Side-chain replacements in a minibinder against a GAF domain-containing protein

Target, a GAF domain-containing protein from unclassified Acidobacteriota: MGQFNFSELGKKIAIETIASERLQLLVTGMADAFGLEIEDVTVMEETNGVLVFRHPKALSKSTVPITLKSVAGQTFKNNKVYVYNNLNEIQHVELFEQFVRKEGGALPIQRMISCPIPGKNSPRGVLQACRKGKSRDNADPFTRADTDTMISLAKLAGAYLWK

Starting binder, 78 residues: MDRIKVRIFNNPNAEREEALKRLVERTGEPVTASDEFLRRLSPEQRRSLRFEIEIRDDDGISIVYVFNPFRGDRLRLR

A model of the two together, with the target as the first chain:
């Protein structure tokens, strides 16, 4: 059972002056916190009315419209955390979901937390984490403690990621 | 293809079944379903519904759990 140290991560990100290194610290910290690969998390930044992927890098030239039709758009627009422990029931997938499915050898995404990154007047972006599995029995559900951890990570991102 | 979206609000004292009853009887965005409407749906139609329970934490952050009890989803709020 891995030990995730939020306080240590926060200290490292807060003093890091290189933006790409802060992003890498956050991505690695998120993956460690949830026992995931770095390809199973995403960081999106709001830019000119759309969400732009900052991680994974493979999606960096792609954008997500801020609408209620996608999980990320819904998260941003409503400024609410969304927890899916039934995500495989969604028939239409977002671009990030297609990327994760390709990496996982066509394993469906069963669980997802989607969390807004806090900003002054509106969110600055969206964090997401997912768990894959052939069925729900093969992917641990995200718990309330996981959700609280994701909220804390999002606050850290809001404070330091794009200063 | 259209999904009926049913929404309820978290009630700290409500049992799981009481929350579902409120969902059947109360308005939620984007679609509200009455108890009578739900009873007339086929089992397949019921399994396509979206249920939401919203909880606010101590900092006022809204957390929405998405589930469907007709698919056997169990809601874990801890």
């Amino acid at each position: 059972m891995g030990q995730f140290n939020f306080s240590e991560l926060g200290k490292k990100i807060a003093i890091e002056t290189i933006a790409s290194e802060r992003l890498q610290l956050l991505v690695t910290g998120m993956a460690d916190a949830f026992g995931l690969e770095i390809e199973d998390v995403t960081v999106m930044e709001e830019t000119n009315g759309v969400l732009v992927f900052r991680h994974p890098k493979a999606l960096s030239k792609s954008t997500v419209p801020i609408t209620l039709k996608s999980v990320a758009g819904q998260t941003f627009k409503n400024n609410k955390v969304y927890v899916y422990n039934n995500l495989n029931e969604i028939q239409h997938v977002e671009l990030f979901e297609q990327f994760v499915r390709k990496e996982g050898g066509a394993l469906p995404i069963q669980r997802m937390i989607s969390c807004p990154i806090p900003g002054k007047n509106s969110p600055r972006g969206v964090l997401q984490a997912c768990r894959k599995g052939k069925s729900r029995d093969n992917a641990d559900p995200f718990t309330r403690a996981d959700t609280d951890t994701m909220i804390s990570l999002a606050k850290l991102a809001g404070a330091y990621l794009w200063k | 293809m259209d999904r009926i979206k049913v929404r309820i609000f978290n009630n700290p004292n409500a049992e799981r079944e009481e929350a579902l009853k409120r969902l059947v009887e109360r308005t939620g965005e984007p679609v509200t379903a009455s108890d009578e409407f739900l009873r007339r749906l086929s089992p397949e139609q019921r399994r396509s519904l979206r249920f939401e329970i919203e909880i606010r934490d101590d900092d006022g952050i809204s957390i929405v759990y998405v589930f469907n009890p007709f698919r056997g989803d169990r809601l874990r709020l801890r």

The site centred on target strand V81 to Y84, which paired through backbone hydrogen bonds with S62, V64 and V66 of the binder's third strand. Binder I61 and I63 rested against the target helix bearing T147 and I151, while binder E54 and R71 formed salt bridges with target K80 and E89, respectively.

Structures and outcomes were computed rather than measured, each outcome reflecting how a predictive model rated that variant's interface. Each step made replacements in the baseline, the best binder so far, and was compared with it.

Step 1. V31N with I63V scored above the baseline, and both were kept. On the binder's third strand, the shorter valine still lay against target V81 and T147 but no longer reached I151. Binder position 31, in the second helix, had no stable contact before or after. Valine suits strands, but the contacts did not explain the gain.

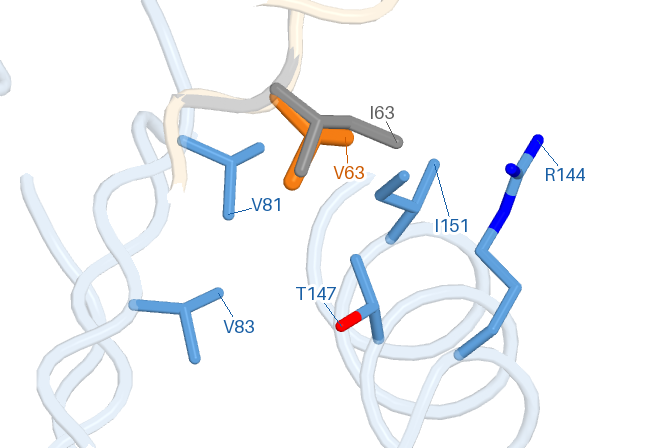
I63V beside target V81, V83, R144, T147 and I151, with the old side chain gray, the new one orange and target residues blue. Here and below, any dashes link polar atoms that lie close in one sampled model; the description keeps to bonds found in a majority of the models.

Step 2. Y65W with F70A scored about level with the baseline, which stayed unchanged. On the third strand, tyrosine had touched target V83, and the larger tryptophan also reached target F142 through R144 and T147. Binder loop position 70 made no lasting contact either way. The wider coverage brought no net predicted benefit.

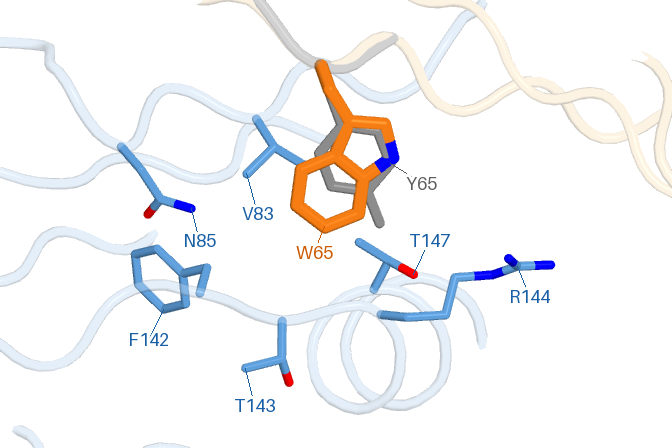
Y65W among target V83, N85, F142, T143, R144 and T147.

Step 3. V63E with V66R came out far behind in the prediction, and the binder could not be placed reliably. The two third-strand valines had covered target V81, T147 and Y84. Burying charges against this largely nonpolar surface probably disrupted the strand pairing, though either replacement could have been responsible.

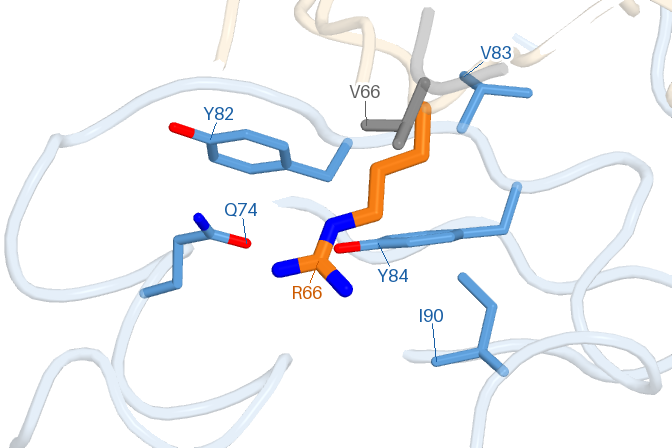
V66R laid onto the earlier pose, near target Q74, Y82, V83, Y84 and I90.

Step 4. E54D with Y65T scored far below the baseline, and the binder shifted. Aspartate, on the second strand, preserved the salt bridge to target K80. Threonine only grazed target V83, where tyrosine had rested, so loss of the ring seemed the likelier cause.

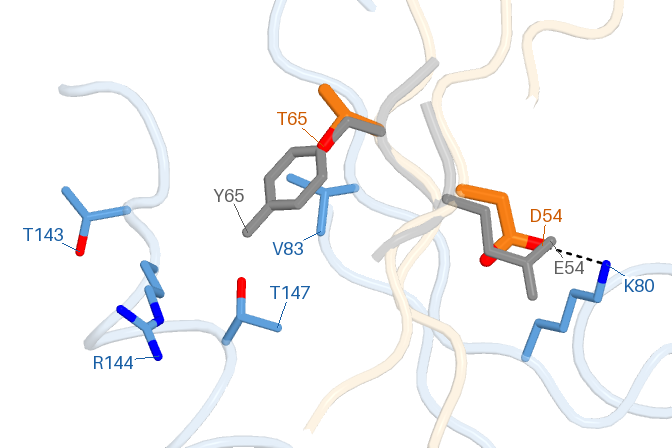
Y65T and E54D with target K80, V83, T143, R144 and T147.

Step 5. V64D with G72A was predicted to be very harmful, leaving no dependable binding arrangement. Binder V64 had sat mid-strand, its backbone bonded to target V81 and V83 and its side chain against K80 and Y82. Binder loop residue G72 had merely brushed target R136. Aspartate, a poor strand former and a poor partner for an aromatic face, was the stronger suspect.

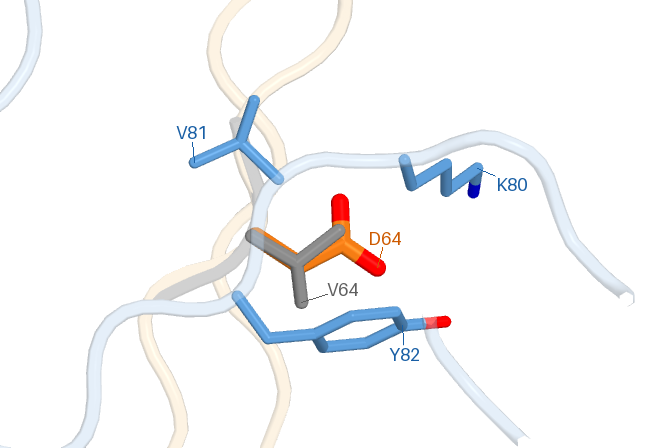
V64D next to target K80, V81 and Y82.

Step 6. E52R with V63S was far inferior by the score, and the binder's placement became uncertain. Binder E52, on the second strand, had only skimmed target Q74 and Y82. Serine probably offered too little nonpolar surface to replace valine against target V81 and T147, although the charge reversal may have contributed.

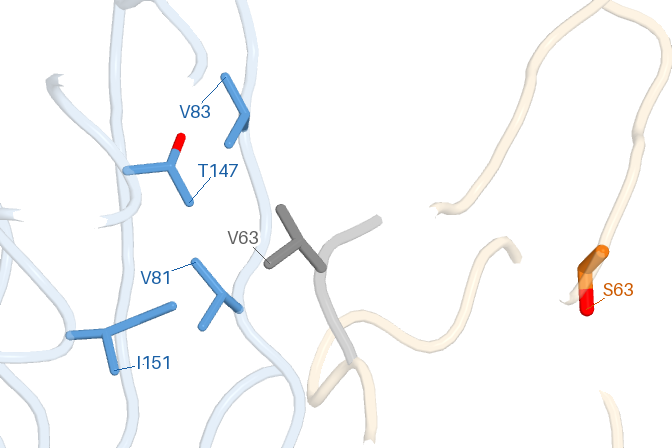
V63S laid onto the earlier pose, near target V81, V83, T147 and I151.

Step 7. N68D with R71F came out ahead in the prediction, and both joined the baseline. The binder adopted a different pose. In the loop after the third strand, arginine's salt bridge to target E89 gave way to a phenyl ring against target V71, Y84 and H92. Binder position 68 stayed at the margin, near target N86. Burial of the ring plausibly drove the gain, but neither replacement was tested alone.

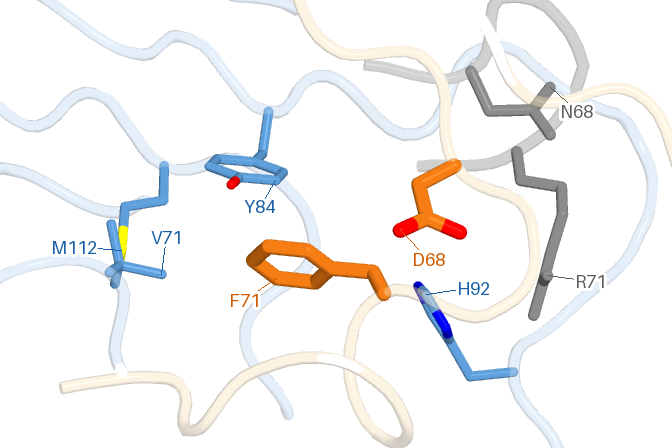
R71F and N68D with target V71, Y84, H92 and M112, the old binder laid onto the new pose.

Step 8. V66S with F70A scored far below the baseline, and the pose changed. Serine kept the backbone bond to target V83 and the contact with Y84, and added hydrogen bonds to target N85 and N86. Binder position 70 again had no steady partner. Since F70A had been tolerated in step 2, the result suggested that extra hydrogen bonds could not replace valine's branched, nonpolar side chain.

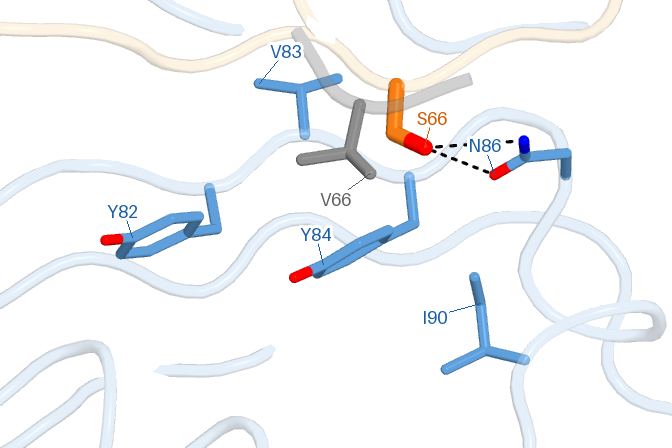
V66S beside target Y82, V83, Y84, N86 and I90.

Step 9. M1S with F9L was predicted to be harmless but no improvement, and was not kept. Both positions lay in binder loops with no persistent target contact before or after, consistent with the unchanged outcome.

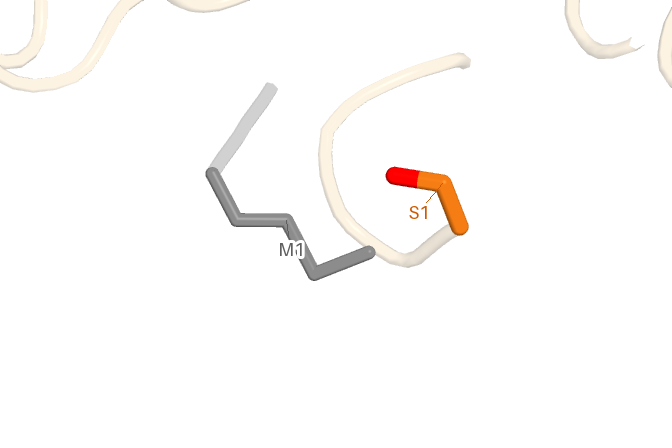
M1S, the old binder laid onto the new pose, with no target residue near enough to draw.

Step 10. P69Y with R78S came out far behind in the prediction. Binder loop residue P69 had lightly touched the target around N86 and N88, and terminal R78 had grazed target F53, V64 and S70. Neither new residue held a contact, the binder shifted, and its F71 left target V71 and Y84. The original residues may have helped position the binder's tail.

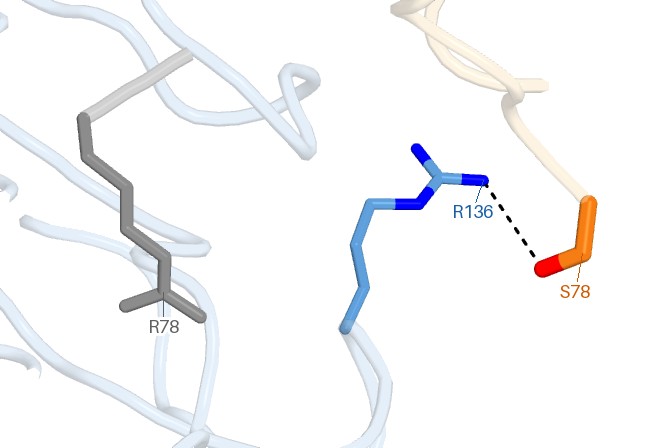
R78S with target R136, the old binder laid onto the new pose.

Step 11. K21R with F70A was superior by the score, and both were carried forward. Neither position, in the first helix and the tail loop respectively, engaged the target steadily before or after. Elsewhere, binder L77 settled on target L87, and binder N31 traded a hydrogen bond to the target F142 backbone for contact with N85 and P141. The benefit was presumably indirect and could not be assigned to either replacement.

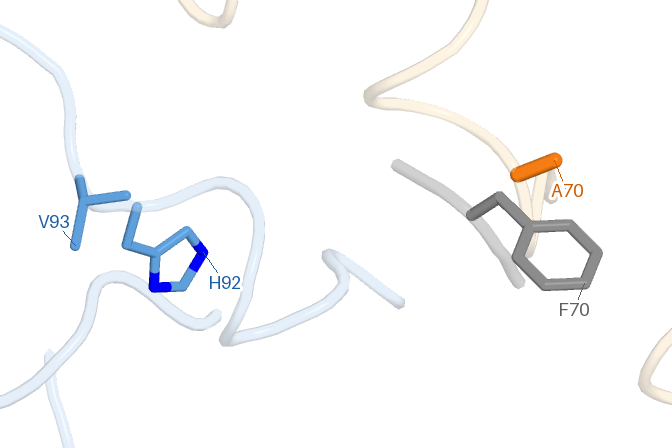
F70A near target H92 and V93.

Step 12. I55L with P69E was predicted to be very harmful, with no trustworthy placement. Binder I55, on the second strand, had leaned on target R144, and the backbone of binder P69 had bonded to target N88. This second large loss on replacing the proline suggested that its rigidity mattered, though leucine's different branching might also have cost something.

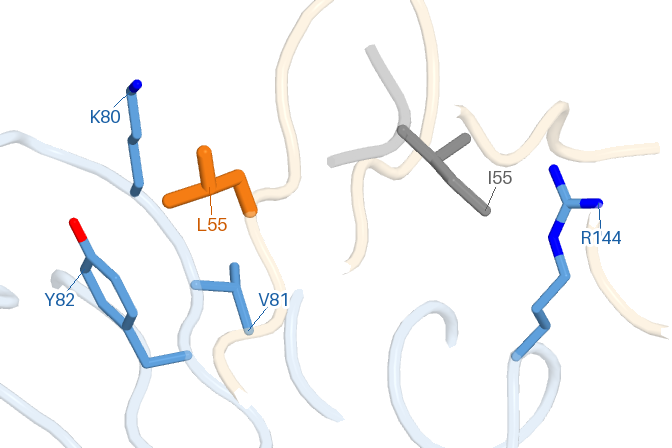
I55L laid onto the earlier pose, near target K80, V81, Y82 and R144.

Step 13. E54Y with L75Y scored far below the baseline and gave no convincing complex. The first replacement removed the charge that paired with target K80. The second put a bulky ring where the tail's leucine had fitted against target K69 and S70. Either could have explained the loss.

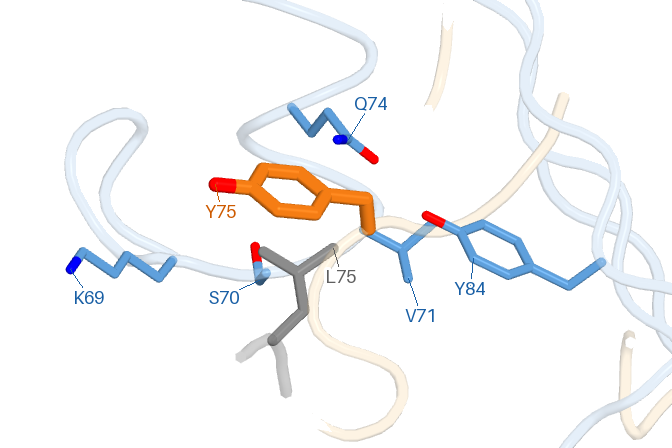
L75Y laid onto the earlier pose, near target K69, S70, V71, Q74 and Y84.

Step 14. E54D with F71E was inferior by the score. Aspartate again held the salt bridge to target K80, whereas glutamate kept none of phenylalanine's contacts with target V71, Y84 and L87. Binder R78 also lost its backbone bond to target V71. A charge was probably ill suited to this hydrophobic patch.

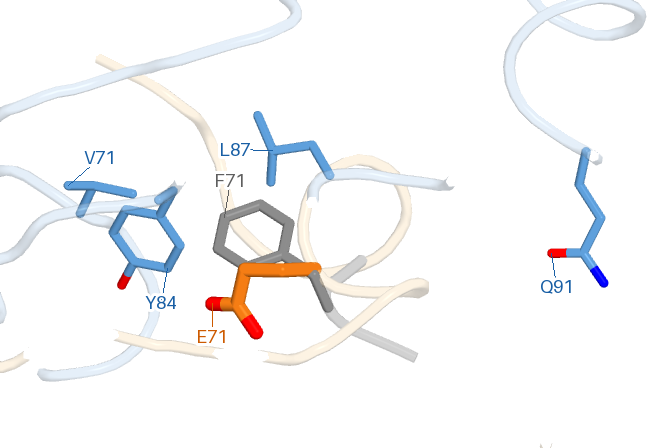
F71E with target V71, Y84, L87 and Q91.

Step 15. Y65V with R74I came out far behind in the prediction, and the binder moved. Tyrosine had covered target V83 and T147, while valine scarcely reached V83. In the tail, isoleucine lost only arginine's faint contact with target K69. As in step 4, a short, branched side chain seemed insufficient at binder position 65.

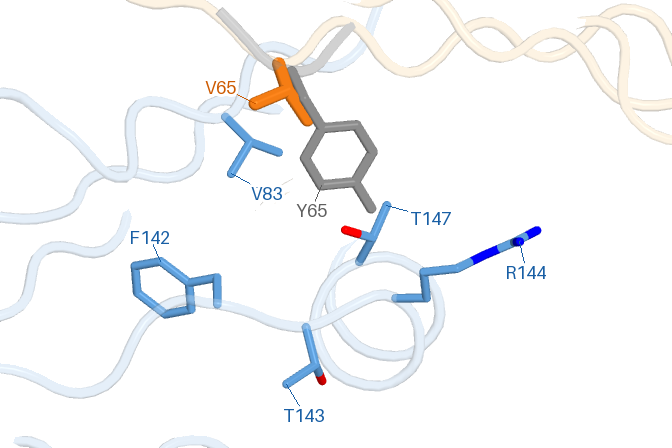
Y65V among target V83, F142, T143, R144 and T147.

Step 16. F71Y with L77W scored below the baseline. In the tail, tyrosine retained target V71 and Y84 but lost L87. Leucine had nestled among target L87, I109 and M112, of which tryptophan kept only M112. The patch seemed to favor a close fit over added bulk, though the two effects were not separated.

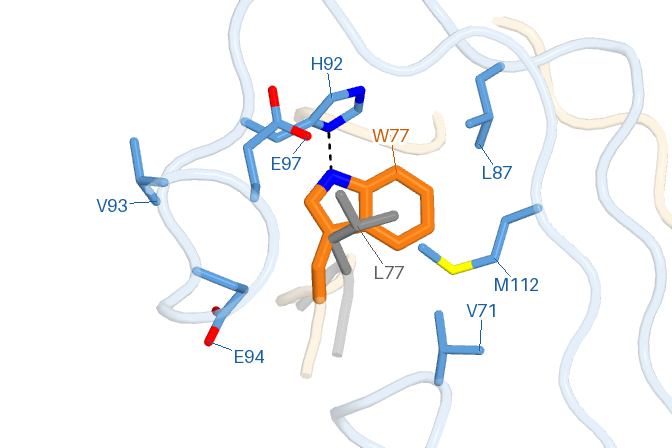
L77W with target residues including V71, L87, H92 and M112.

Step 17. E29L with I55Y was far inferior by the score, and the binding geometry was left uncertain. Binder loop residue E29 had lain against target T143 and R144 and hydrogen-bonded to the R144 backbone, while binder I55 touched the same arginine. Leucine's side chain could not make that bond, and tyrosine may have crowded the spot.

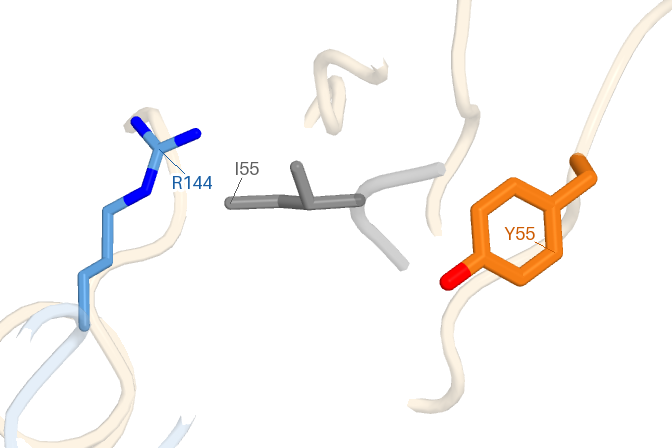
I55Y laid onto the earlier pose, beside target R144.

The best design came from step 11 and carried K21R, V31N, I63V, N68D, F70A and R71F. It scored far above the start, with a confidently predicted interface.

Final binder: MDRIKVRIFNNPNAEREEALRRLVERTGEPNTASDEFLRRLSPEQRRSLRFEIEIRDDDGISVVYVFDPAFGDRLRLR

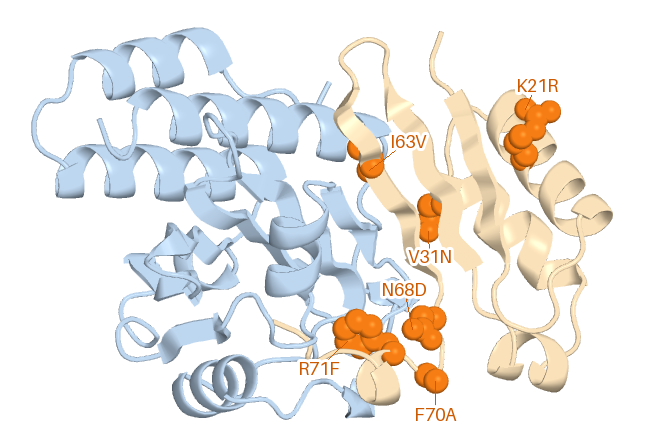
The final complex, with the target pale blue, the binder pale orange and side chains that differ from the start as orange spheres.

The predictions favored a binder strand paired with target V81 to Y84, with valines at binder positions 63, 64 and 66 and a large aromatic, tyrosine or tryptophan, at 65. In the binder's tail they favored proline at 69, phenylalanine at 71 against target V71, Y84 and L87, and leucines at 75 and 77, with the backbone of binder R76 and R78 bonded to target K69 through A72. On the flanks, the preferred design had an acidic binder residue 54 facing target K80, and binder E29 and I55 against target R144.

Because replacements came in pairs, these preferences were inferences. The predictions argued against charged or small polar residues in the pairing strand, short side chains at binder position 65, loss of the proline at 69, a charge at 71, and bulky rings at 55, 75 or 77.